The binder covers a largely helical surface of its target, a MarR family transcriptional regulator from Streptomyces. This surface combines aromatic and aliphatic side chains with an acidic loop and a helix bearing several more acidic residues.

The target sequence is: MSAERAAQREPQPQSQSQSQPDARGGGAGPAGQLGRQRLFSGTALAAFRLNGQFLSVAEGLARPAGLTAARWQVLGAVVDEPLPVSGIARAMGISRQSVQRIADLLVERGLAAYEPNPAHRRAKLLVPTAEGREAMGRIGPGHAAFADRLSEALGGEREFAEVLATLGRLSEALDRLETESPPNG

The starting design, a 63-residue minibinder with three helices, is: MEYYELFLLAMMMQAASMTRDPEVRRRFRRMLRRFQRRMRRSGDPDPDLDKLLERFIRRLERR

Predicted complex (target, then binder):
Amino acid sequence: MSAERAAQREPQPQSQSQSQPDARGGGAGPAGQLGRQRLFSGTALAAFRLNGQFLSVAEGLARPAGLTAARWQVLGAVVDEPLPVSGIARAMGISRQSVQRIADLLVERGLAAYEPNPAHRRAKLLVPTAEGREAMGRIGPGHAAFADRLSEALGGEREFAEVLATLGRLSEALDRLETESPPNG
Amino acid sequence: MEYYELFLLAMMMQAASMTRDPEVRRRFRRMLRRFQRRMRRSGDPDPDLDKLLERFIRRLERR
């Protein structure tokens, strides 16, 4: 599928609408293009808002467990394999200084510990303690309860599954378009 | 099967979405494949979720 679009004018308010729709649907003229632009931007707006909403949910899930979303992420980064603070920072995409502060707090609270790093004399590895693993596990009931409430708000499990399927189709379409175009970085 | 772990993984990947660090990408790929294998073993996993996971894993293998 070719998606080459010609951006012609700015700030052209609007051209005269000449309705010449394809019999198979979707107008090829300026009105149809404007409709598709509205859908594209509206979908992006919804997606960016949903991202923030899930991050807010994560804070709410973590709080009863005695965690924040950031502390949960730091513990998660090392639950399968220990990492030094620099490795955690790279995995989380935030500054080493920010991770150091979180790691120190986790250690102070007994949720994580520093251990010697055989590969690096001065850089310690962060490892979750048994209490740290237990803290993450305490998130489970709240996660399950939220899933139930969200399903009910959407009208049931079938409706919830349809949301996931629709988001998957959008993601697949965006992946396909990226593969057809050279990456620009 | 603990799906709050997948929620955590999604949050971590969103936080690191702009990275091109190959070591970070390999680490996330391993974590996602481990979760995917557990999901497939635990029953009849949602095929839409399985396809979504496979796409994320394959994207982390590129470049």

All structures and binding effects described here, however believable, are computed predictions and have not been measured. Each trial makes mutations in the parent, the best binder so far.

Claim: the A16L/R59E variant binds better than the starting design. Agree or disagree?

Disagree; it is predicted to bind worse. Binder R59, in helix 3, forms salt bridges with target D175 and E178. Glutamate loses both and plausibly repels these acids. In helix 1, L16 loses alanine's faint contacts with target A91, M92 and G93, so either mutation may contribute.

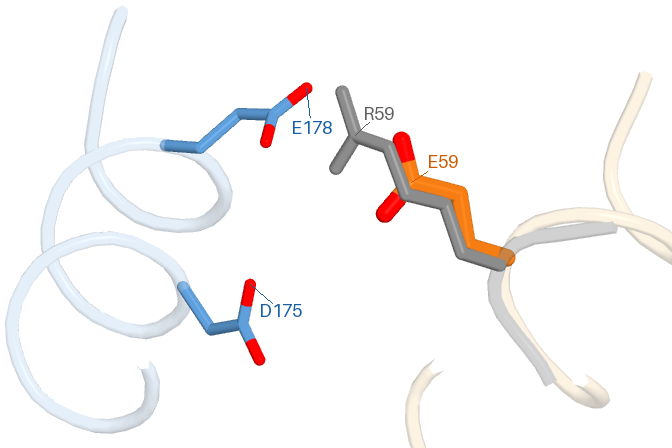
R59E near target D175 and E178, with the old side chain gray, the new one orange and target residues blue. Throughout, dashed lines are the polar contacts of just the one model drawn; the discussion ignores those that don't recur across predictions.

Should we expect Y4W with R63Q to boost binding?

No, expect a decline. In helix 1, tryptophan keeps tyrosine's contacts with target G140 and H143 and adds M136 and G137, while binder M11 trades target Q73 for F54. The binder's terminal residue makes no lasting contact in either form. The larger ring may disturb how helix 1 sits.

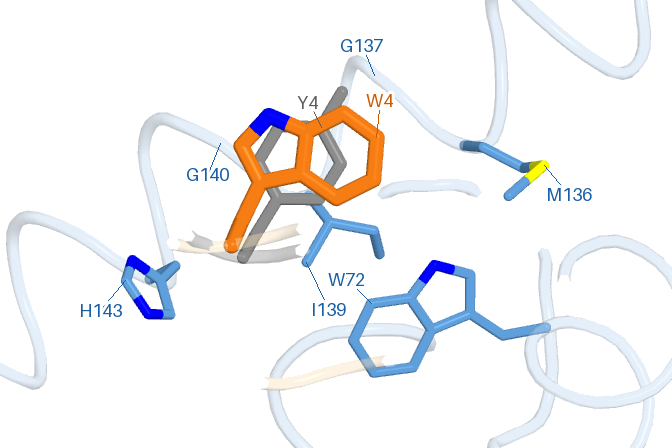
Y4W among target W72, M136, G137, I139, G140 and H143.

Is the D48V/K51R variant likely to gain or lose affinity?

Likely neither; predicted affinity holds, and the parent stays. In helix 3, valine keeps aspartate's contact with target A165 and adds L164. Arginine forms a salt bridge with target E172, where lysine has no steady partner. These favorable-looking contacts do not explain the unchanged result.

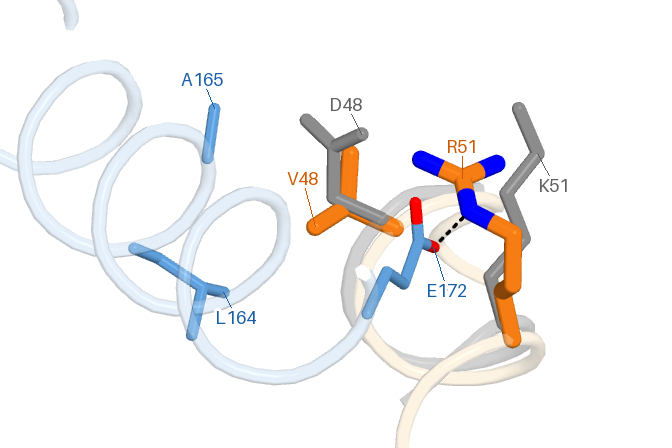
D48V and K51R beside target L164, A165 and E172.

Suppose A15G, R27H and D48V are introduced. What happens to binding?

It is predicted to improve, and all three mutations enter the new parent. In helix 2, H27 gives up arginine's salt bridge and backbone hydrogen bond with target E81, but lies against E81 and L83 and still bonds to the A77 backbone. Binder V48 again reaches target L164, while G15, like alanine, only grazes the target. Since D48V brings no gain alongside K51R, the other two mutations may matter more, though neither is isolated.

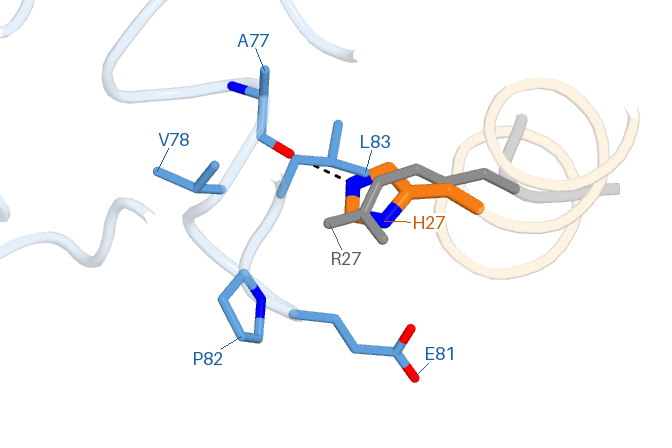
R27H with target A77, V78, E81, P82 and L83.

Does the A16P/H27A/K51R variant retain, exceed or fall short of this new parent's binding?

It falls far short in the prediction. A27 loses all of histidine's contacts, and binder F7 separates from target L61 and W72. Proline lacks a backbone amide hydrogen and may distort helix 1 at position 16. R51 merely preserves the salt bridge to target E172 that lysine makes in this parent.

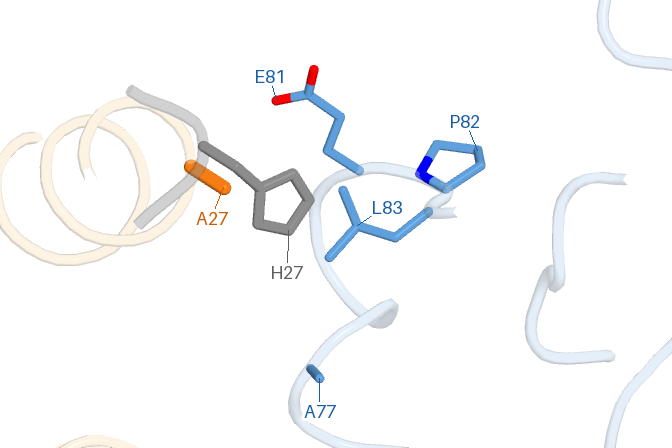
H27A beside target A77, E81, P82 and L83.

Claim: Y3P with D21P makes a better binder than the parent. Agree or disagree?

Disagree; modelled binding is far worse. Binder D21, in the loop after helix 1, pairs with the positive charge of target R90. Proline keeps only the packing, and binder H27 loses its hydrogen bond to target A77, suggesting a reshaped loop. A new bridge from binder E23 to R90 evidently fails to compensate. Position 3 just brushes target H143 either way.

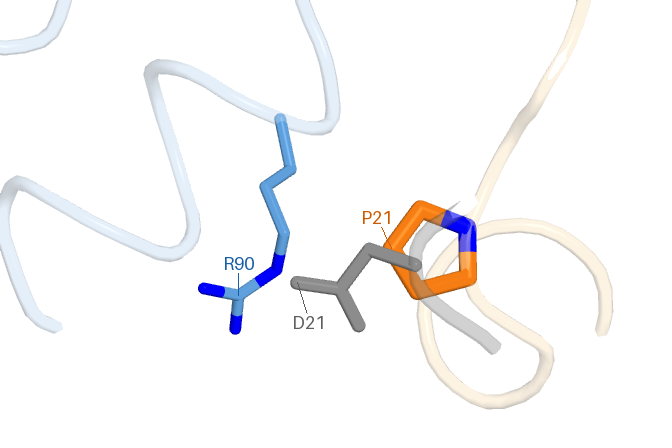
D21P next to target R90.

Should we expect a boost from Q14Y with R34Y?

No, expect a steep decline. Binder R34, in helix 2, forms salt bridges with D80 and E81 in the target's acidic loop, whereas neutral tyrosine scarcely reaches D80. Position 14 loses only a marginal contact with target N51, making the missing charge the likelier cause.

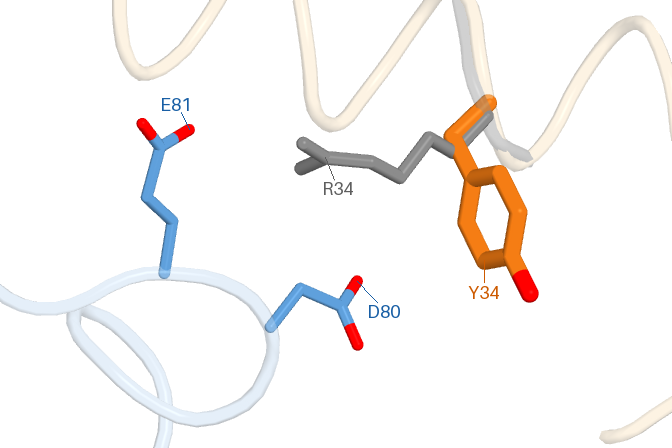
R34Y facing target D80 and E81.

Is affinity likely to rise or fall with H27Y, M31Y and R55T?

It is predicted to fall. Y27 keeps the hydrogen bond to target A77 but exchanges packing against E81 for A77 and A91. Y31 rests on target D80, as methionine does. In helix 3, the short T55 loses arginine's hydrogen bonds to target G168 and S171 and its salt bridge with D175. This trial cannot apportion the cost.

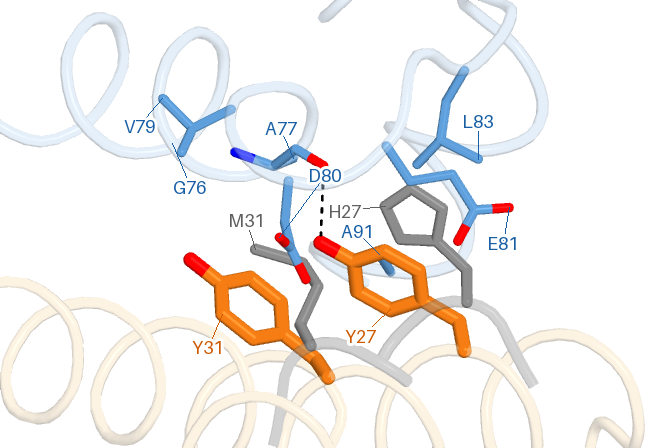
H27Y and M31Y with target G76, A77, V79, D80, E81, L83 and A91.

Suppose the binder receives Y3A, A16W and K51R. How does binding respond?

It is expected to weaken. W16 presses against target A91, which alanine only skims, while binder M12 loses its own contact there. Position 3 stays peripheral, and R51 keeps the bridge to target E172. The bulky indole may be displacing a useful neighbor.

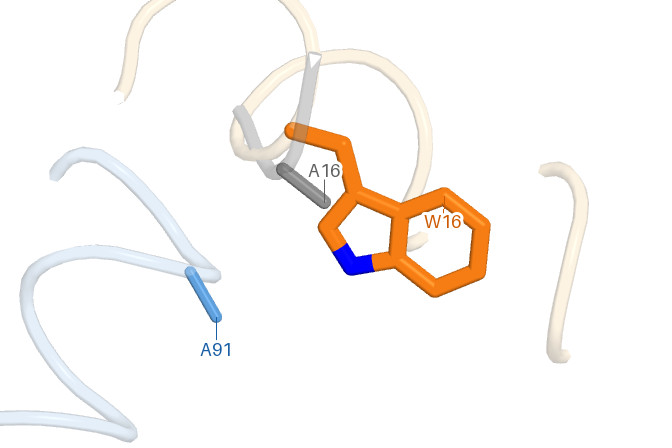
A16W beside target A91.

Does the D21P/F28M variant match, surpass or fall short of the parent?

Its predicted binding falls far short. In the parent, D21 pairs with target R90, and F28 in helix 2 covers target A77 and A91. The variant cannot be placed reliably on the target, so its contacts are unknown. A second large loss involving D21P casts suspicion on that mutation without clearing F28M.

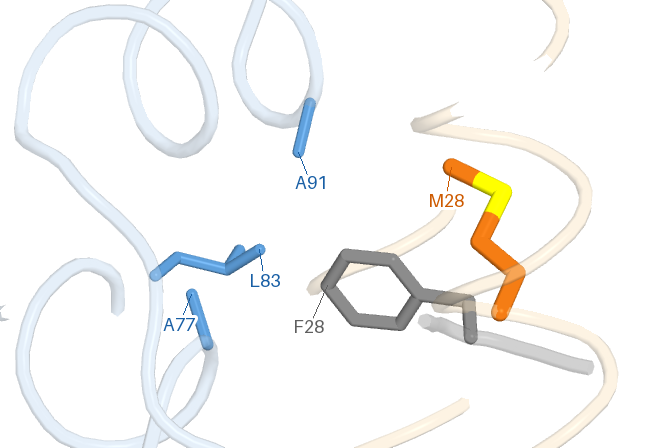
F28M with target A77, L83 and A91.

Claim: F7L, L8D and A16P together improve on the parent. Agree or disagree?

Disagree; computed binding is much worse, and the binder shifts position. Its F7 ring contacts target F54, A58, L61, W72 and H143, while L8 meets target W72, Q73 and G76. Both replacements keep only W72. Shrinking one hydrophobic side chain and charging the next probably undermines this patch, and P16, with no steady contact, may again strain the helix.

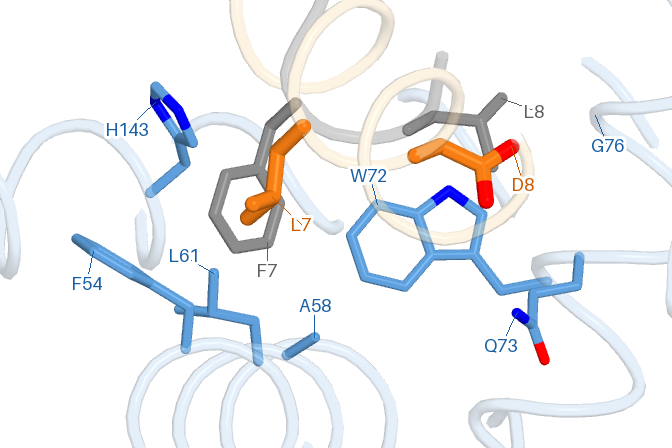
F7L and L8D among target F54, A58, L61, W72, Q73, G76 and H143.

Should A16F with H27F be expected to strengthen binding?

No, a large decline is predicted. F16 spreads beyond alanine's light touch on target A91 to M92 and G93, but binder F7 loses target L61 and W72. F27 contacts target A77, L83 and A91, yet leaves E81 and cannot supply histidine's hydrogen bond. The added bulk seems to come at the expense of better interactions.

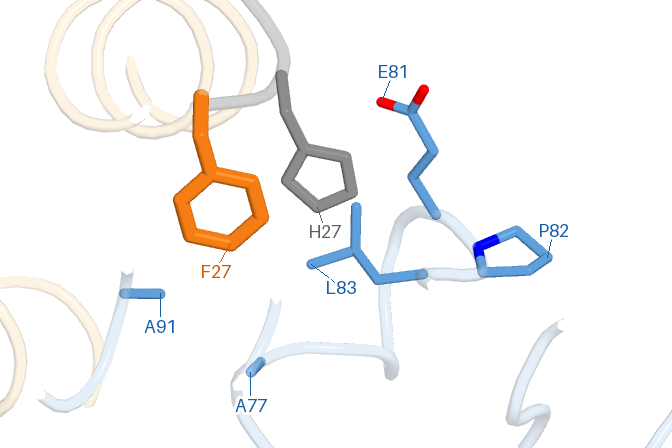
H27F near target A77, E81, P82, L83 and A91.

Is the Y4S/L8P variant likely to gain or lose affinity?

It is predicted to gain, and becomes the parent. S4 keeps target H143 while releasing tyrosine's contacts with G137 and G140. P8 retains leucine's partners, target W72, Q73 and G76. Binder M12, T19 and M31 newly reach target M92, R90 and A77, respectively. Although proline often disrupts helices, these smaller residues may together let the binder settle more snugly.

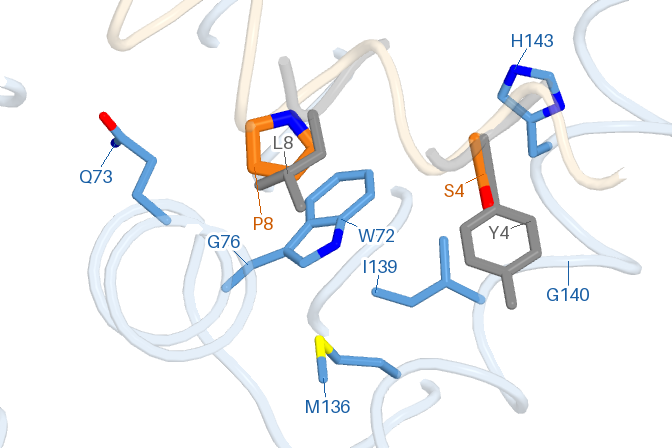
Y4S and L8P with target W72, Q73, G76, M136, I139, G140 and H143.

Suppose K51R and R55G are made in this parent. What becomes of binding?

Little change is predicted, and neither mutation is kept. R51 maintains lysine's bridge to target E172. G55 loses arginine's bridges to target E172 and D175 and its hydrogen bond to G168. These links appear dispensable here, which cautions against blaming the earlier H27Y/M31Y/R55T decline on R55T alone.

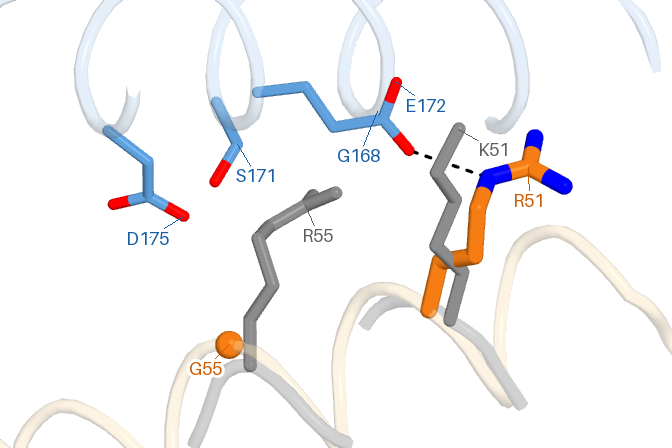
R55G and K51R beside target G168, S171, E172 and D175.

Does the M12Y/R59L variant retain, exceed or fall short of the parent's binding?

It is predicted to fall short. Y12 keeps methionine's contacts with target Q73, A77, A91 and M92 and adds a hydrogen bond to the Q73 backbone. However, binder P8 loses target Q73, binder M11 loses target A58, and L59 forfeits the salt bridge to target E178. Crowding along helix 1, the lost charge or both could be responsible.

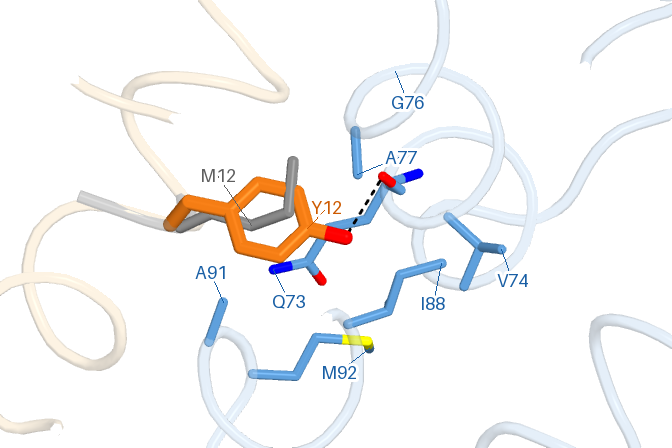
M12Y among target Q73, V74, G76, A77, I88, A91 and M92.

The best design overall carries Y4S, L8P, A15G, R27H and D48V. It is predicted to bind far better than the start, with a confidently modelled interface.

Its sequence is: MEYSELFPLAMMMQGASMTRDPEVRRHFRRMLRRFQRRMRRSGDPDPVLDKLLERFIRRLERR

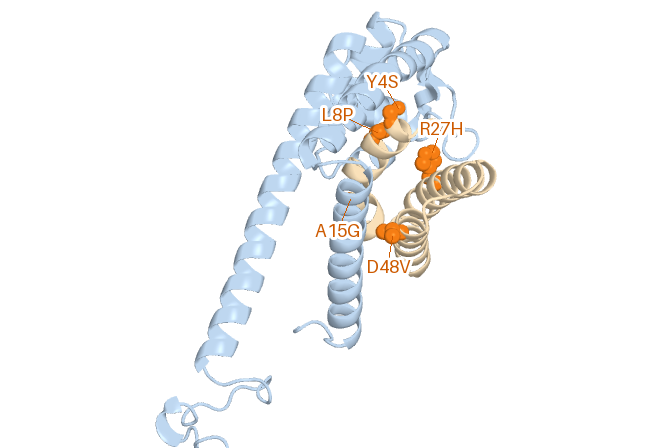
The final complex, with the target pale blue, the binder pale orange and side chains that differ from the start as orange spheres.

Against this target, the predictions favor a hydrophobic face on helix 1, with binder F7, P8, M11 and M12 covering the region around target W72 and Q73. Compact residues at binder positions 4 and 8 do well as a pair. In helix 2, the favored residues are H27, which combines packing with a hydrogen bond, and the nonpolar F28 and M31. In helix 3, V48 offers a small hydrophobic contact to target L164 and A165.

Around this core, the predictions favor complementary charges: binder D21 against target R90, binder R30 and R34 against the acidic loop, and binder K51 and R59 against target E172 and E178. Binder R55 appears more negotiable. With the caveat that every trial combines mutations, they argue against bulk at binder positions 4 and 16, proline at 16 or 21, a smaller residue at 7 alongside an acid at 8, alanine or larger rings at 27, and removing the positive charge at 34 or 59.